The target was a DUF3781 domain-containing protein.

Target sequence: MTKMDDRIELISNLDKLHTTDLGVVRIKKNLSLDVDDVISWCREKIENQNALITRRGKNWYINIDDCEITVNAYSYTIITAHNIKN

Starting minibinder: NLLEERRKKLKIIGHLIDNIEEYYGRYLKTVKKIKKSGSKKLIKKAINLAEDIETIILAVIEIMKQL

Here is the predicted structure of the unmutated complex.
């Protein structure tokens, strides 16, 4: 599966992107985000053409701006996001 | 078709449970290493894995409530 195929599959399903109340709290904490809509923030990062998108096991891993976002590839639940340079 | 929608949700739940099992396996391996070294870095990794598992479990619960 190529990087192009991974990106197309993930992008075509971003309308399903979601997380839990706990997921929102953890992402804001991990990334020190001060935004009203964490899900929209993550979607914009994933849609950035510089995002490196890979599939490993049951998850999509999106690396952009020294941040890694982890999304379940079946429910499109955002599991977590964190800064890579720590 | 309500029956078809329930089948799709059950399939997604199955994948999330498989994801939990994979994460739990990584958690157990990390804990074994902590027992030998006491590494603070490994303790932080184990906490993060446990919190990831918690998020996936909550996602399963949300879908189950829709059944």
């Amino acid at each position: 599966m190529t990087k192009m195929d991974d990106r197309i599959e993930l992008i075509s399903n971003l309308d399903k992107l979601h997380t839990t109340d706990l997921g929102v709290v953890r992402i804001k904490k991990n990334l020190s985000l001060d935004v009203d809509d964490v899900i929209s923030w993550c979607r914009e990062k994933i849609e950035n053409q510089n995002a490196l998108i890979t599939r490993r096991g049951k998850n999509w891993y999106i690396n952009i701006d020294d941040c890694e976002i982890t999304v379940n590839a079946y429910s499109y639940t955002i599991i977590t996001a964190h800064n890579i340079k720590n | 078709n309500l029956l078809e929608e329930r089948r799709k949700k059950l399939k997604i739940i199955g994948h999330l449970i498989d994801n939990i099992e994979e994460y739990y396996g990584r958690y157990l391996k990390t804990v074994k290493k902590i027992k030998k070294s006491g590494s603070k870095k490994l303790i932080k990794k184990a906490i993060n894995l446990a919190e990831d598992i918690e998020t996936i479990i909550l996602a399963v619960i949300e879908i189950m409530k829709q059944l």

All structures and binding outcomes described here were computed, and none was checked by experiment.

## Round 1: T55F

If T55F was made, the prediction ran, the binder would bind far worse than the starting design. On the binder's second helix, T55 had hydrogen-bonded to target R26 and touched target I79. Phenylalanine merely leaned against R26, and several contacts of the first helix shifted, suggesting that the ring was too bulky to fit without moving the binder. The starting design remained the running best.

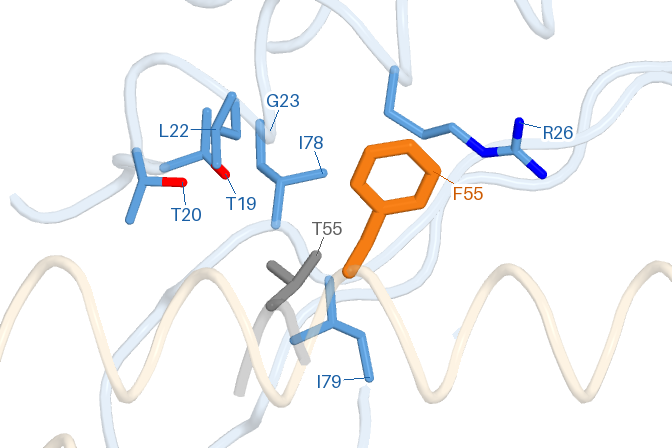
T55F near target L22, R26 and I79, with the old side chain gray, the new one orange and target residues blue. Only one of the repeated predictions is pictured each time, with dashes for its possible hydrogen bonds; some don't hold up in repeat predictions, and the text doesn't count them.

## Round 2: L16F and N19M

The call for L16F with N19M was that predicted binding fell sharply. On the first helix, L16 had rested against target N72 and S75, while N19 touched target K58 and hydrogen-bonded to target N59. The variant could not be placed reliably on the target, so there were no new contacts to interpret.

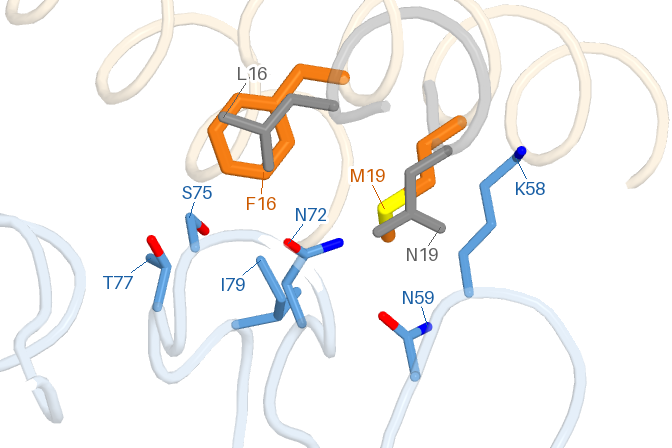
L16F and N19M with target K58, N59, N72 and S75.

## Round 3: H15E and N19L

Introducing H15E and N19L into the first helix left predicted affinity about unchanged. E15 replaced histidine's hydrogen bond to target K58 with a salt bridge, but binder D18 lost its own bridge to that lysine. L19 touched target K58 and N59 without hydrogen bonding. Gains and losses may have cancelled, and neither substitution was kept.

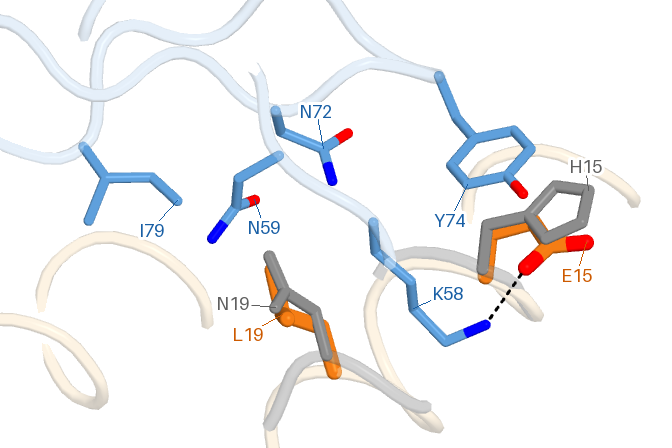
H15E and N19L with target K58, N59 and Y74.

## Round 4: T55I

The T55I variant was expected to bind more strongly than the running best. Isoleucine gave up the hydrogen bond to target R26 but lay against both target L22 and I79. Branched like threonine yet wholly nonpolar, it probably suited these hydrophobic neighbours without the bulk of phenylalanine. T55I was carried forward.

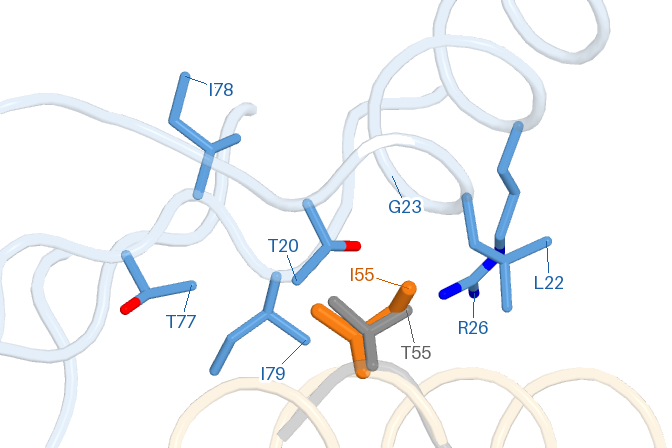
T55I with target L22, R26 and I79.

## Round 5: D18N and I63A

After D18N and I63A, the modelled binder held the target far more loosely than the running best did. Neutral N18 could not keep the salt bridge to target K58, and A63 lost isoleucine's faint contact with target S75. Either the missing charge or the missing hydrophobic bulk could have been responsible.

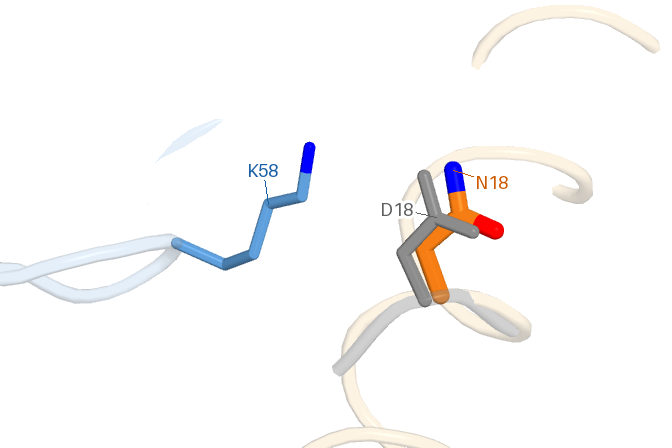
D18N beside target K58.

## Round 6: I56L and L58E

If I56L and L58E were made together, the binder was predicted to bind better. L56 met target I79 as isoleucine had. E58 preserved leucine's contact with target L22 and added hydrogen bonds to target T20 and the L22 backbone, which plausibly outweighed the like charge of nearby target D21. Both second-helix substitutions joined the running best.

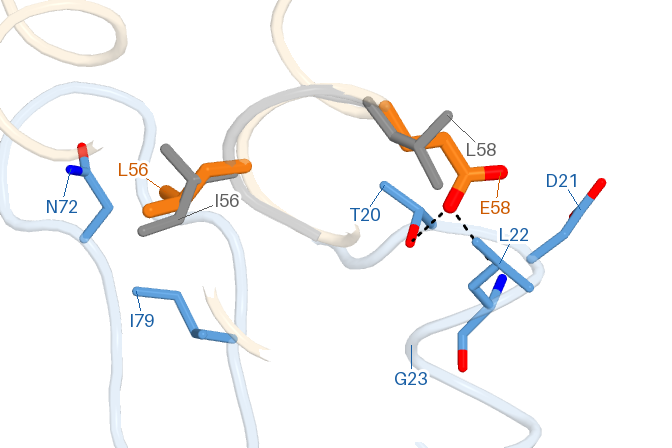
I56L and L58E with target T20, D21, L22 and I79.

## Round 7: K8E and G25A

For K8E with G25A, the computed verdict was that binding went up. Neither position touched the target steadily before or after, so contacts did not explain the gain. Alanine favors a helix more than glycine does and may have steadied the first helix, but its effect was not separated from the charge reversal. Both were kept.

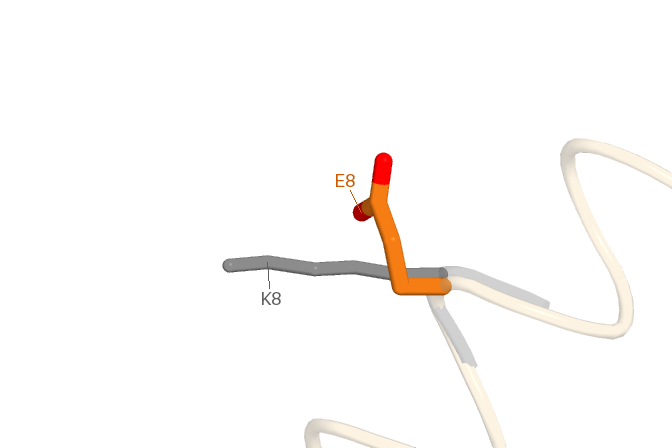
K8E, with no target residue close enough to be drawn.

## Round 8: G14D and E62D

Introducing G14D and E62D decreased predicted affinity. Binder position 14 had no lasting target contact in either form. E62 had only brushed target T20 and D21, and the shorter aspartate brushed T20 alone, a difference too small to explain the loss.

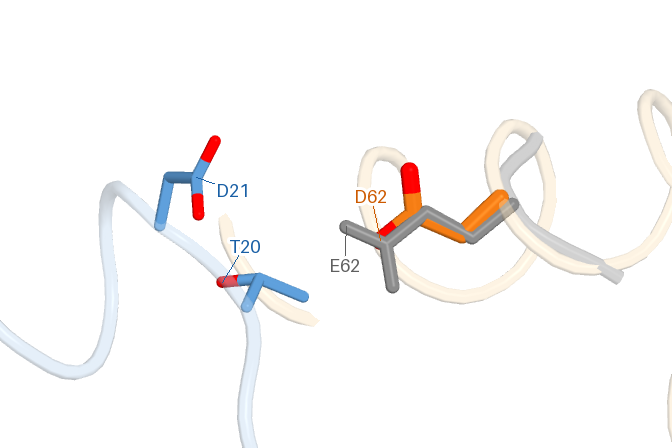
E62D near target T20 and D21.

## Round 9: H15N and I55T

The variant with H15N and I55T was expected to bind more weakly than the running best. N15 still touched target Y74, whereas T55 regained its hydrogen bond to target R26 and lost target L22. This agreed with round 4 in favoring nonpolar contact at position 55, although H15N may have contributed.

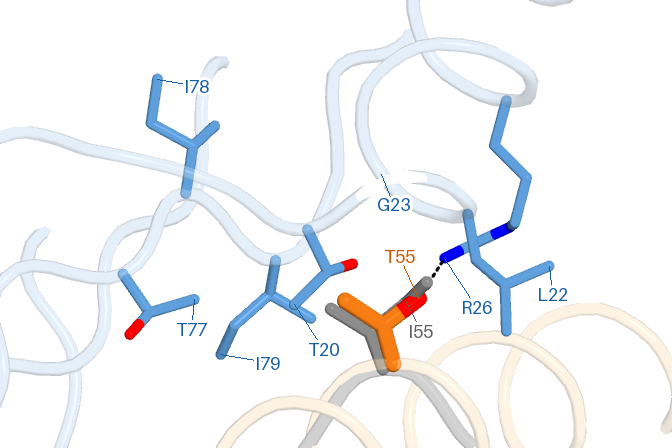
I55T with target L22, R26 and I79.

## Round 10: E58S

After E58S, the binder was predicted to grip more loosely than the running best. Serine stayed against target T20 but lost both the hydrogen bond to it and the contact with target L22. This lone substitution suggested that a polar group was insufficient here without glutamate's reach.

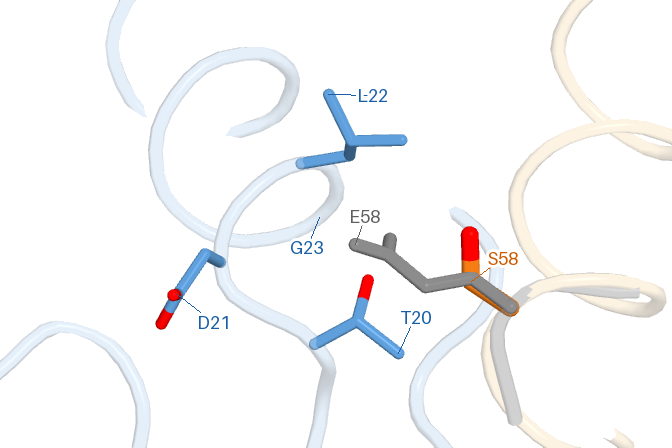
E58S with target T20, D21 and L22.

## Round 11: A59M

If A59M was made, predicted binding became far worse. On the second helix, A59 had sat against target T77, and methionine extended to target H18 and T20 as well. The added contacts brought no net benefit, probably because the long side chain crowded a space suited to a methyl group.

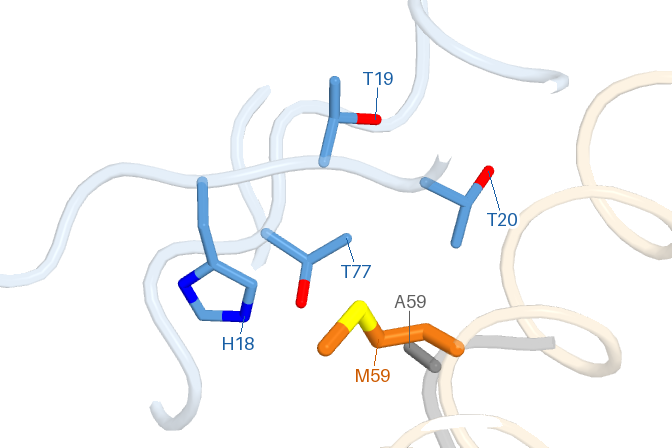
A59M with target H18, T20 and T77.

## Round 12: L16H and I55F

The call for L16H with I55F was a steep drop in computed binding. Binder position 16 left target N72 and S75 for target T77. F55 kept target I79 but exchanged target L22 for T20, G23 and T77, and binder E51 lost its salt bridge to target R26. As in round 1, the phenyl ring may have displaced the binder, though replacing leucine with polar histidine could also have hurt.

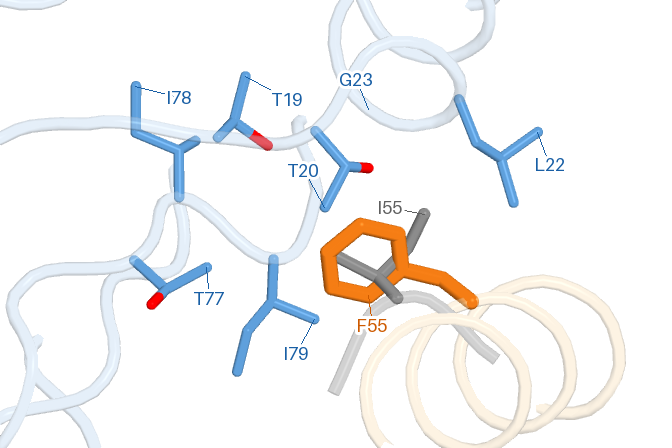
I55F with target T20, G23, T77 and I79.

## Round 13: H15R and E51N

Introducing H15R and E51N greatly decreased predicted affinity. R15 retained histidine's contact with target Y74, but N51 only grazed target R26, where glutamate had formed a salt bridge. Both substitutions made the binder more positive, probably a poor match for a site bearing R26 and K58.

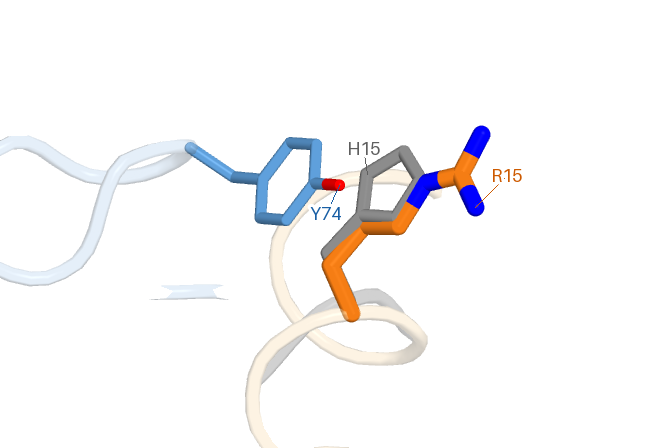
H15R beside target Y74.

## Round 14: H15N and L56I

The variant carrying H15N and L56I was expected to show weaker binding than the running best. The two positions kept their respective target partners, Y74 and I79, but binder A59 came away from target T77. Altered branching at 56 or the loss of the ring at 15 may have worsened the fit.

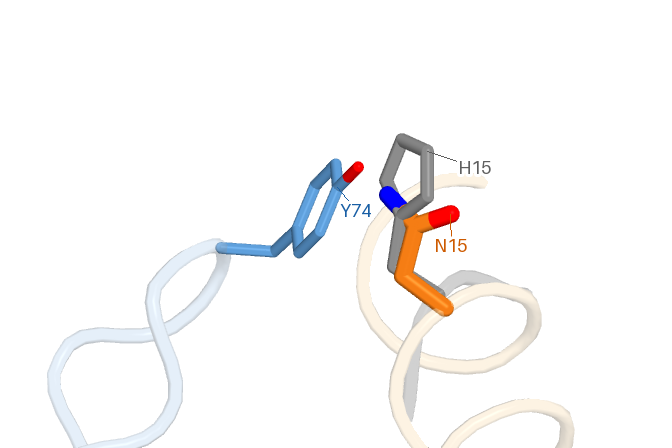
H15N beside target Y74.

## Round 15: E54D and E58A

After E54D and E58A, the modelled hold was looser than that of the running best. Both glutamates had lain against target L22. D54 scarcely reached it, and A58 lost it along with the hydrogen bond to target T20. As with E58S, shorter side chains seemed to leave this leucine less well covered.

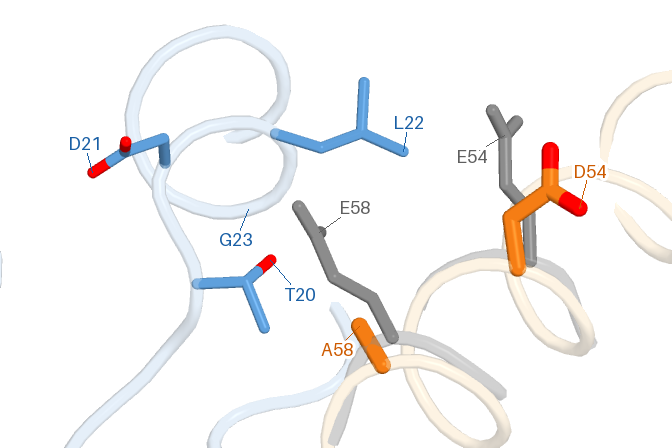
E54D and E58A with target T20, D21 and L22.

## Round 16: G14P and E62S

If G14P and E62S were made, the binder was predicted to bind worse. S62 lost glutamate's marginal contacts with target T20 and D21, and binder E54 slipped off target L22. Position 14 still had no steady partner, but proline lacks a backbone amide hydrogen and may have distorted the first helix.

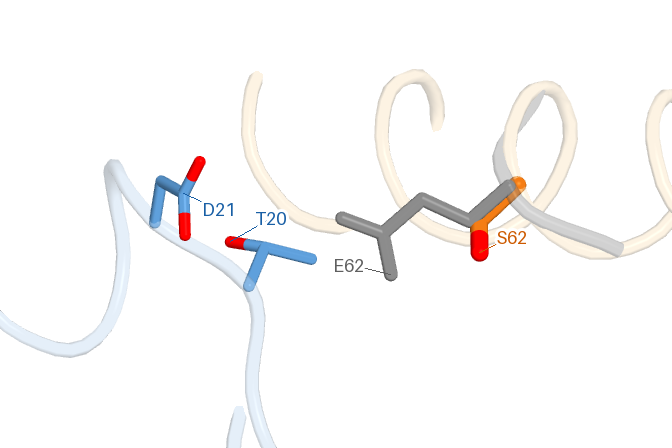
E62S near target T20 and D21.

## Round 17: N19D and Y23N

For N19D with Y23N, the computed verdict was that binding went down. Both original side chains had hydrogen-bonded to target N59. D19 bonded to target N72 instead, while the short N23 made no steady contact. Leaving N59 without either partner was a plausible cause.

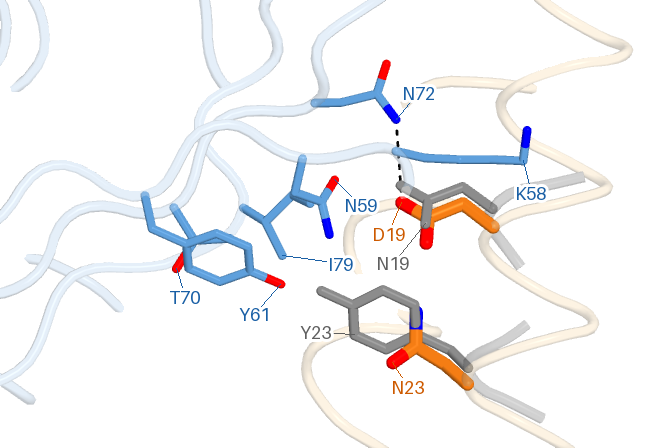
N19D and Y23N with target K58, N59 and N72.

## Round 18: Y23L and E58K

Introducing Y23L and E58K sharply decreased predicted affinity. Leucine could not supply tyrosine's hydrogen bond to target N59. The binder's new lysine touched target T20 without hydrogen bonding and no longer met target L22. Any attraction to target D21 apparently failed to offset these losses.

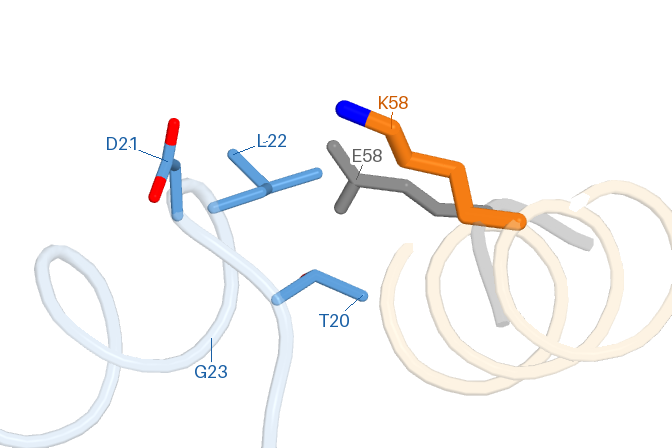
E58K with target T20, D21 and L22.

## The final design

The overall best was the design from round 7, carrying K8E, G25A, T55I, I56L and L58E. Its interface was modelled with confidence, and it was predicted to bind far better than the starting design.

Final sequence: NLLEERREKLKIIGHLIDNIEEYYARYLKTVKKIKKSGSKKLIKKAINLAEDIEILIEAVIEIMKQL

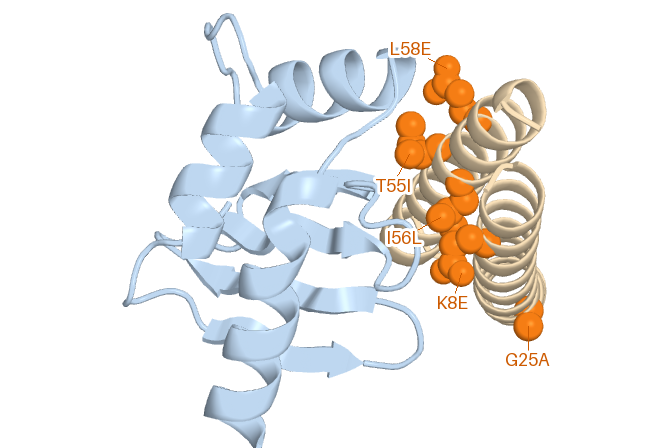
The final complex, with the target pale blue, the binder pale orange and side chains that differ from the start as orange spheres.

On the binder's second helix, the predictions favored medium-sized aliphatic side chains, with I55 against target L22 and I79 and L56 against I79, and a small A59 against target T77. Acidic residues flanked these. Binder E51 and D52 formed salt bridges with target R26, while the long E54 and E58 covered target L22, E58 also hydrogen-bonding to target T20.

On the first helix, the favored design placed I12 and L16 against target S75 and H15 against target Y74, and offered target N59 hydrogen bonds from N19 and Y23. Support for these was less direct, since none was changed alone, and H15 and N19 were replaced together once without predicted loss.

The predictions argued against an aromatic ring at binder position 55, a long side chain at 59 and a short one at 58. Paired substitutions also cautioned against removing acidic partners of target R26 and K58 or placing proline within a helix. Overall, they favored side chains of the right size and reach over those that simply touched more of the target.